The target was a PhzF family phenazine biosynthesis protein from the Terrabacteria group, possibly a single domain of it: MTDIRVYHVDAFTTEKFGGNAAGVVLGGEFLTEDDMQSIAKELNLPESVFLLPAHDKKADYRVKYFTPTEEVNFCGHATVGLTWLLATELGLAKERSGVVLETKIGHVPVEWHEEKRQGR

The starting design was a minibinder of 69 residues: LKRTFTFIMTLPDGTILKVIIREVDDDDDDDDDDDDEEIEVHVYSLRKENGKYVLYPLPETLRARMRIQ

Predicted structure:
């Protein structure tokens, strides 16, 4: 059983997605909704996204979004942060070029393409 | 190592969001493109103690630049 990691993604300093920070929790399958709400309250960020097992075979994961006080249906900047961390920190870019997320607003496919690296 | 990813997210209403995220390090000159947003990520371990979930800071920090197109 893997330790649950929480990523505080800070510094979207613009308000283009409606907020400047997001929490990303990559092991939410062991959490109840009350747990998720409590963790979101503790993080006290505009939104936090939790990665869950999908209900639907057409999706790779299900995601839920919480403010410190309530669940919301979708948050774009949190989803961007989540999928970047899936590709990089969880290493999914080594095996695949995207995921399909099951959300309250429907399925959200996210594709990614890695460009050449610079530096060493 | 610096990696650059392009993410394409398609919403159920047909909206497409394209985001470019580039990893950075300490000696990277980030002033090449004024439209980029800085990303800094702090990492925590989530633990359950006395019936509550508690966040413990980890030493890791990730840095990147993001551009929305």
């Amino acid at each position: 059983m893997t330790d649950i990691r929480v990523y505080h993604v800070d510094a979207f300093t613009t308000e283009k997605f409606g907020g400047n920070a997001a929490g990303v929790v990559l092991g939410g399958e062991f959490l109840t909704e009350d747990d998720m709400q409590s963790i979101a309250k503790e993080l006290n960020l505009p939104e936090s996204v939790f990665l869950l097992p999908a209900h639907d075979k057409k999706a790779d994961y299900r995601v839920k979004y919480f403010t410190p006080t309530e669940e919301v249906n979708f948050c774009g900047h949190a989803t961007v942060g989540l999928t970047w961390l899936l590709a990089t920190e969880l290493g999914l870019a080594k095996e695949r070029s995207g995921v399909v997320l099951e959300t309250k607003i429907g399925h959200v496919p996210v594709e990614w393409h890695e460009e050449k690296r610079q530096g060493r | 190592l610096k990696r650059t990813f392009t993410f394409i997210m398609t919403l159920p209403d047909g909206t497409i969001l394209k985001v470019i995220i580039r990893e950075v390090d300490d000696d990277d000159d980030d002033d090449d493109d004024d439209d980029d947003e800085e990303i800094e990520v702090h990492v925590y371990s989530l633990r359950k103690e006395n019936g509550k979930y508690v966040l413990y800071p980890l030493p890791e920090t990730l840095r990147a630049r993001m551009r929305i197109q």

The site comprised two exposed strand edges on the target and the helices beside them. The binder's first strand paired with target P109 to E115, and its third with target I4 to D10. Between these pairings, binder side chains covered the target helix bearing V80, T83 and W84, while a smaller patch formed around target L31, D35 and I39.

All structures and binding effects described here were predicted by computation, and none was measured. Each candidate was made from, and compared with, the best design so far, called the parent. Residues belong to the binder unless marked as the target's.

## Candidate 1

F5->Y + V41->D + L46->F came out far behind in the prediction. In the parent, F5 lay against target T88, A93, W112 and E114, V41 against target Y7, V9 and W84, and L46 against target I4, V6 and I39. The candidate could not be placed reliably. Burying aspartate among nonpolar groups was a plausible cause, although the added hydroxyl at position 5 or the ring at 46 may also have fitted poorly.

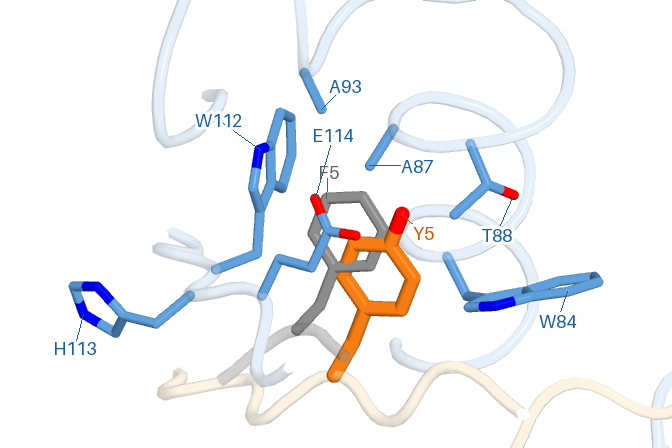
F5->Y near target T88, A93, W112 and E114, with the old side chain in gray, the new one in orange and target residues in blue. In every panel, a dashed line is a polar contact in that particular model; the text counts only contacts that most of the models share.

## Candidate 2

With F7->G + L17->F, the modelled interaction got weaker. The F7 ring had filled a pocket lined by target T83, W84, A87, V110 and W112, whereas glycine only grazed target E111 and W112. Neighbouring residues along the first strand also lost packing. F17 made no lasting contact, so the emptied pocket seemed the likelier cause.

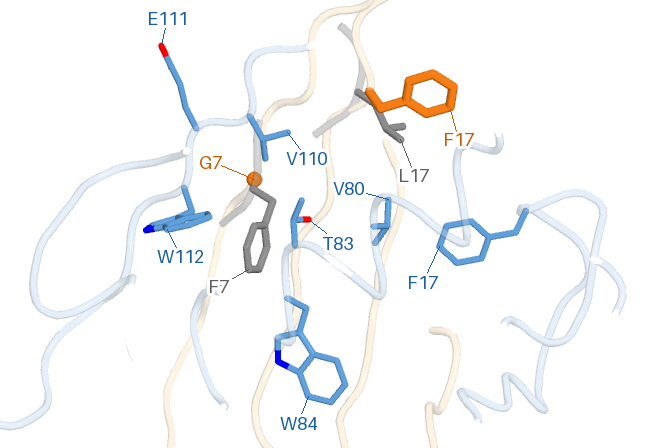
F7->G + L17->F, with target V80, T83, W84, V110 and W112.

## Candidate 3

The calculation disfavored F7->M + Y53->A. Methionine still reached target T83, W84 and W112, but not A87 or V110. At the smaller patch, alanine kept target I39 and gave up L31 and D35. Both mutations removed a broad aromatic surface, and either could have accounted for the decline.

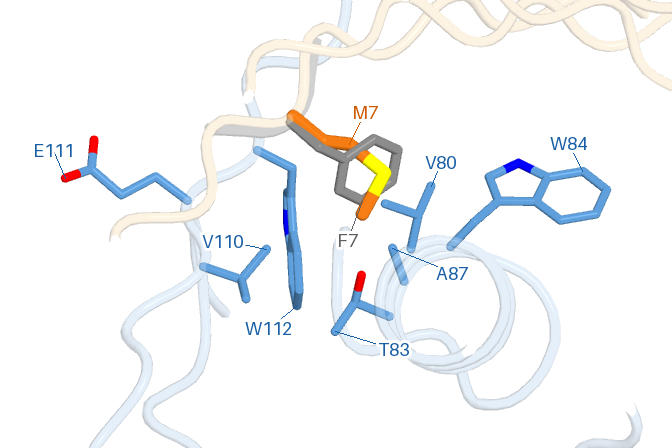
F7->M among target T83, W84, A87, V110 and W112.

## Candidate 4

E37->D + I39->V left the prediction essentially unchanged. The shorter acid at position 37 still touched target T14 but no longer hydrogen-bonded to it, suggesting that this bond mattered little. V39, like isoleucine, only skimmed target V9 to A11 and W84. The parent was retained.

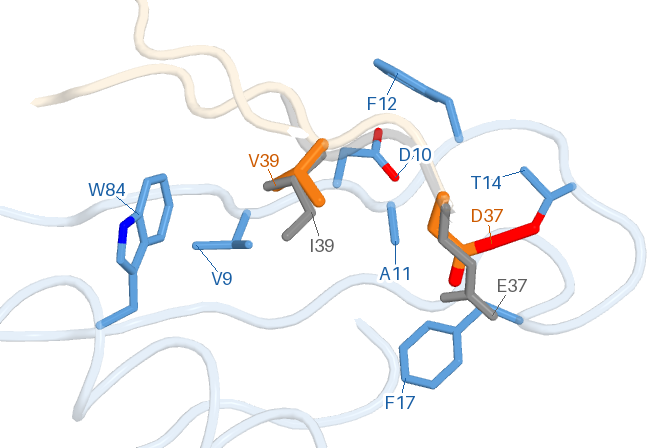
E37->D + I39->V beside target V9, D10, A11, T14 and W84.

## Candidate 5

The predicted effect of E23->H + E38->S was negative. Position 23 lost a faint contact with target T88, and position 38 one with target F12. Elsewhere, R3 traded packing on target T88 for a salt bridge with target E114, and I68 left target F17. These peripheral shifts offered no clear explanation.

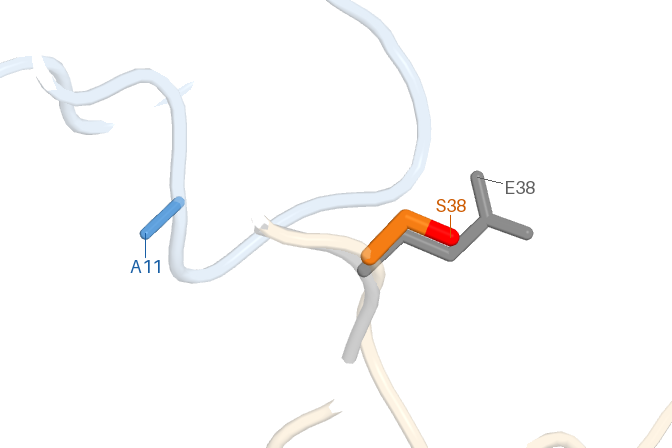
E38->S next to target A11.

## Candidate 6

F7->H + Y53->R came out behind in the prediction. Histidine hydrogen-bonded to target T83 and W112 but lost target A87 and V110. Arginine formed a salt bridge with target D35 and bonded to the target F30 backbone, while leaving target I39. Polar groups must shed water to make such bonds, which may be why they failed to compensate for the lost nonpolar packing.

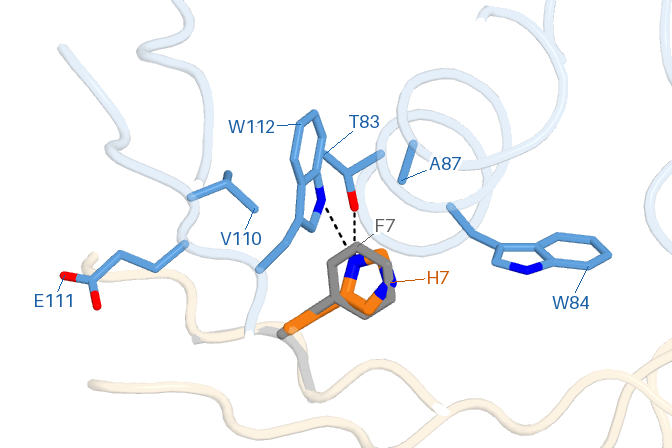
F7->H with target T83, W84, A87, V110 and W112.

## Candidate 7

The modelled interaction got much weaker with T10->L + Y44->V. Both positions kept their backbone hydrogen bonds, but L10 no longer packed against target P109, and V44 touched target V6 instead of H8. L46 and L55 also lost contact with target I4 and V6, respectively. Strand pairing alone was apparently insufficient without well-fitted side chains.

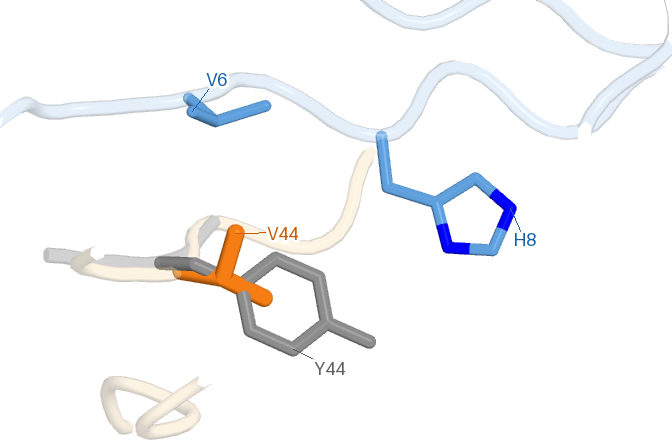
Y44->V beside target V6 and H8.

## Candidate 8

F7->D + I21->V was strongly disfavored by the calculation, and no dependable binding arrangement emerged. Aspartate put a charge where phenylalanine had occupied a largely nonpolar pocket, while valine shortened a side chain that had rested on target W84. The charge was the more obvious liability, but the mutations were not tested apart.

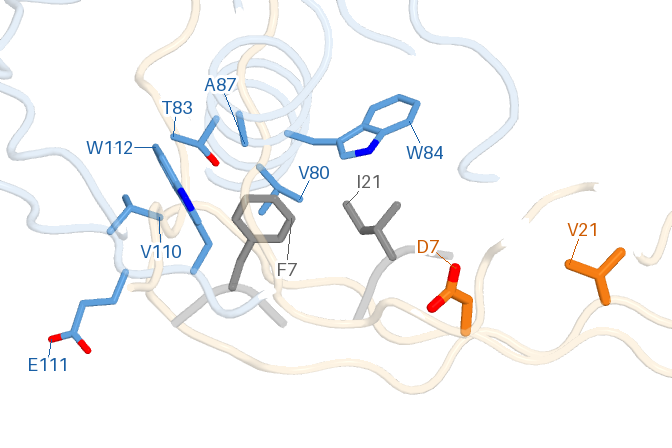
F7->D + I21->V laid onto the parent's pose, with target V80, T83, W84, V110 and W112.

## Candidate 9

For L1->V + R3->N + A64->L, the predicted effect was negative. Position 1 made no stable contact in either form. Asparagine touched target E114 but lacked the reach of R3 to target T88 and R117. L64 stayed on target W84, yet V41 lost that residue and F7 lost target V110, possibly because the larger leucine disturbed nearby packing.

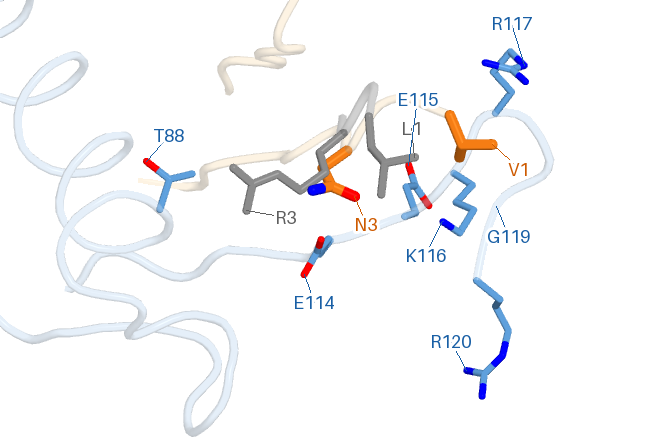
R3->N + L1->V near target T88, E114, R117 and G119.

## Candidate 10

L1->A + F7->H + L17->G weakened the modelled interaction. Histidine again bonded to target T83 while missing target A87 and V110. Position 1 stayed free, and glycine removed only a marginal contact with target V80. This pointed again to phenylalanine as the better fit at position 7, although G17 may also have destabilized the binder's second strand.

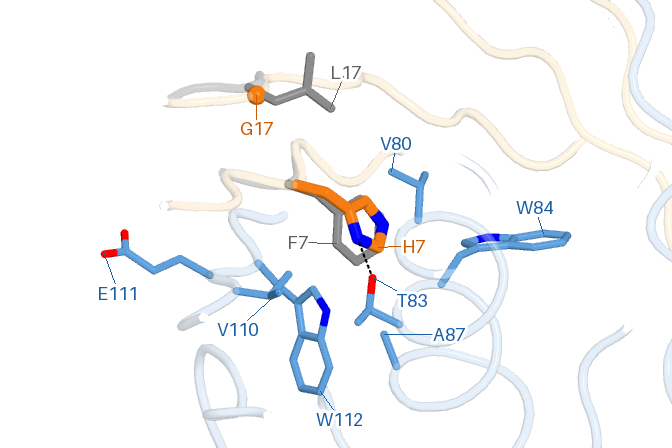
F7->H + L17->G with target V80, T83, W84, A87, V110 and W112.

## Candidate 11

M9->F + T10->I fell far behind in the prediction, with no credible placement on the target. Flexible M9 had fitted among target T79, V80, V108 and V110, a space that may not accept a rigid ring. T10, which had paired with and packed against target P109, was also replaced, so the cause remained ambiguous.

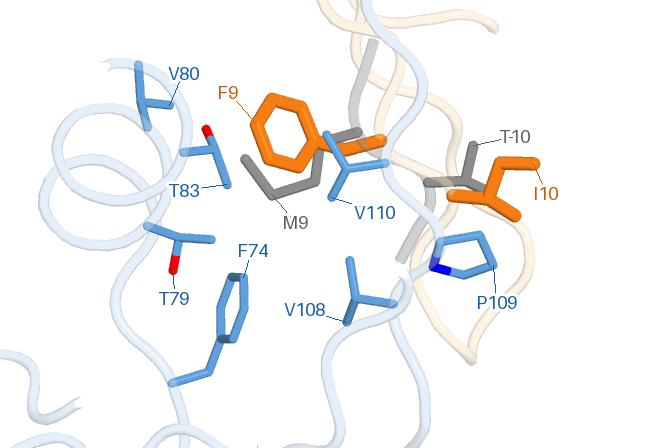
M9->F + T10->I near target T79, V80, V108, P109 and V110.

## Candidate 12

E38->D + E60->K came out ahead in the prediction. Whereas E38 had only brushed the target, D38 packed against target F12 and formed a backbone hydrogen bond with it, extending the third strand's pairing. The charge reversal at position 60 exchanged a salt bridge with target R5 for one with target E89. V43 and L58 now packed on target R5, and S45 bonded to target D3. Either mutation could have driven the gain, and both were carried forward in the new parent.

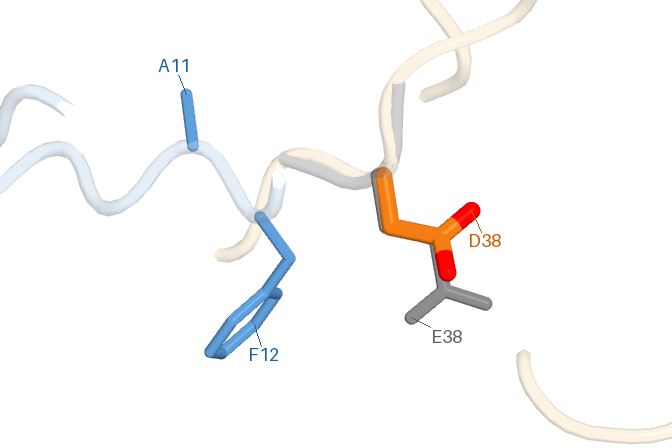
E38->D beside target A11 and F12.

## Candidate 13

The calculation disfavored L1->Y + T10->E. Tyrosine gained a contact with target R117, and glutamate preserved both the pairing and the packing with target P109. Nearby, target V108 touched P12 instead of L11, and I68 left target F17. The contacts did not clearly explain the result, though threonine's preference for strands may have mattered.

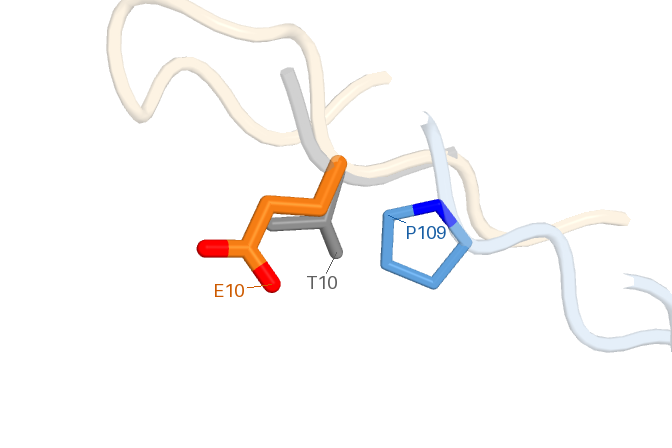
T10->E next to target P109.

## Candidate 14

The modelled interaction got stronger with D36->E + I39->M + Y53->F. Position 36 remained away from the target. The longer methionine packed against target V9 and W84, which isoleucine had only skimmed, and L62 gained contact with target W84 as V41 lost it. F53 kept tyrosine's contacts with target L31, D35 and I39, so the hydroxyl appeared dispensable. Better filling around target W84 was a plausible, though unisolated, explanation. This candidate became the parent.

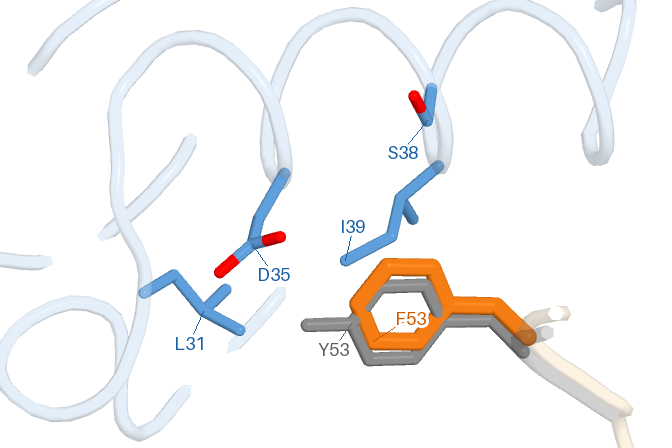
Y53->F against target L31, D35, S38 and I39.

## Candidate 15

L1->T + T6->V + E40->H was about neutral in the prediction. Valine, similar in shape to threonine, kept the backbone bond to target H113 and added packing on target H113 and E115. H40 still paired with target D10 but left target F12, and position 1 lost target G119. These changes may have been minor or offsetting, and none was kept.

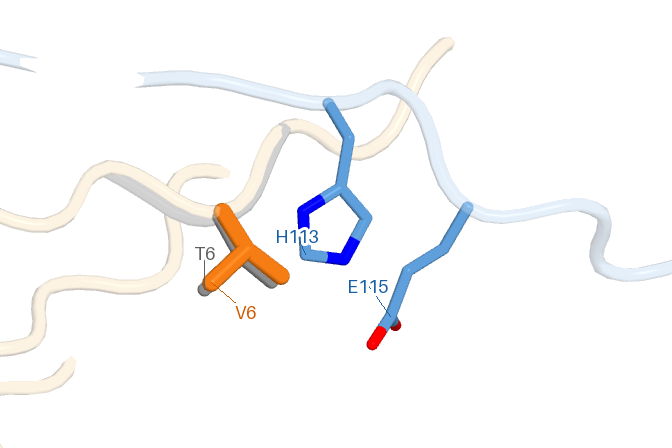
T6->V beside target H113 and E115.

## Candidate 16

The predicted effect of I21->V + V41->I + Y44->R was strongly negative. V21 still touched target W84, I41 added target W84 and L85 to its contacts, and R44 gained a hydrogen bond to target H8. The contacts thus did not account for the decline. Crowding at position 41 was possible, but I21->V and the loss of Y44 had each appeared in an earlier sharp decline too.

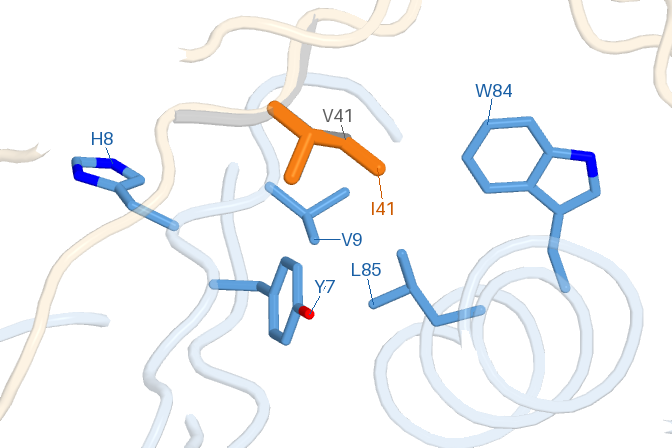
V41->I among target Y7, V9, W84 and L85.

## Candidate 17

With E40->I + H42->R, the candidate stayed level with the parent in the prediction. I40 retained the pairing with target D10 and the packing on target F12. R42 kept its backbone bond to target H8 and added a salt bridge with target D10, which may have been too exposed to water to help much. Neither mutation was carried forward.

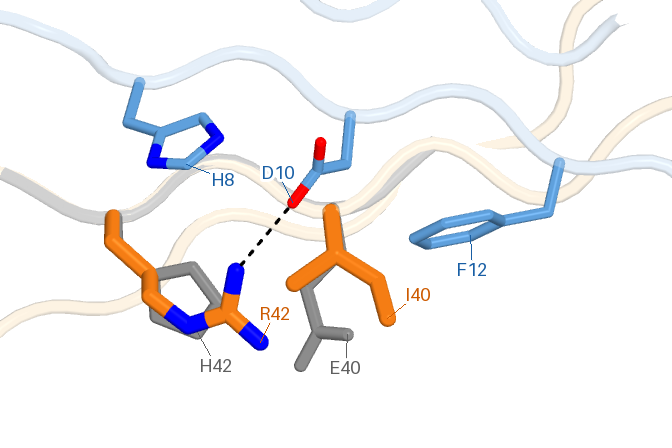
E40->I + H42->R with target H8, D10 and F12.

## Candidate 18

T6->I + V41->L made the modelled interaction much weaker. I6 kept its pairing with target H113 and touched target E115, resembling the valine tolerated earlier. L41 extended to target W84 and L85, as isoleucine had, while F7 lost target V110 and L62 lost target W84. The likelier inference was that extra bulk at position 41 disturbed the surrounding fit.

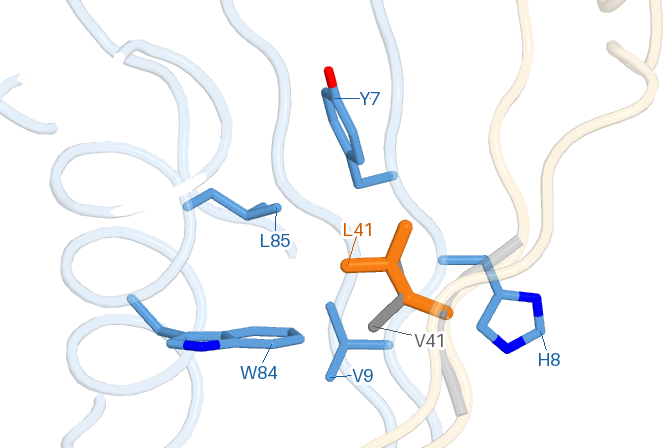
V41->L among target Y7, V9, W84 and L85.

## The resulting design

The best design overall was candidate 14, which carried D36->E + E38->D + I39->M + Y53->F + E60->K. It came out ahead of the starting design in the prediction, and its interface was modelled with confidence.

Its sequence was: LKRTFTFIMTLPDGTILKVIIREVDDDDDDDDDDDEEDMEVHVYSLRKENGKFVLYPLPKTLRARMRIQ

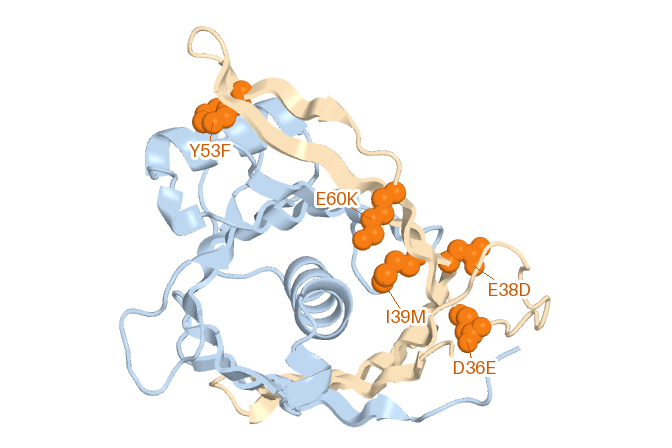
The whole final complex, with the target in pale blue, the binder in pale orange and the side chains that differ from the start as orange spheres.

Because mutations always came in groups, preferences at single positions remained inferences. The predictions favored a binder that paired with both target strand edges, through T4, T6, I8 and T10 on one side and D38, E40, H42, Y44 and L46 on the other, with closely fitted nonpolar side chains between them. These included phenylalanine at position 7 in the pocket by target W84 and W112, methionine at 9 near target V80 and V108, and methionine at 39 against target V9 and W84. Valine suited position 41, and F5, I21 and L46 supplied further packing. At the margins, the favored design placed phenylalanine at 53 on target L31 and I39, and lysine at 60 beside target E89. Positions 6, 37, 40 and 42 tolerated some variation.

The predictions argued against smaller or polar residues at position 7, charge or added bulk at 41, a ring at 9, shortening I21, and replacing T10 or Y44. They gave no support to trading nonpolar packing for extra side-chain hydrogen bonds or salt bridges.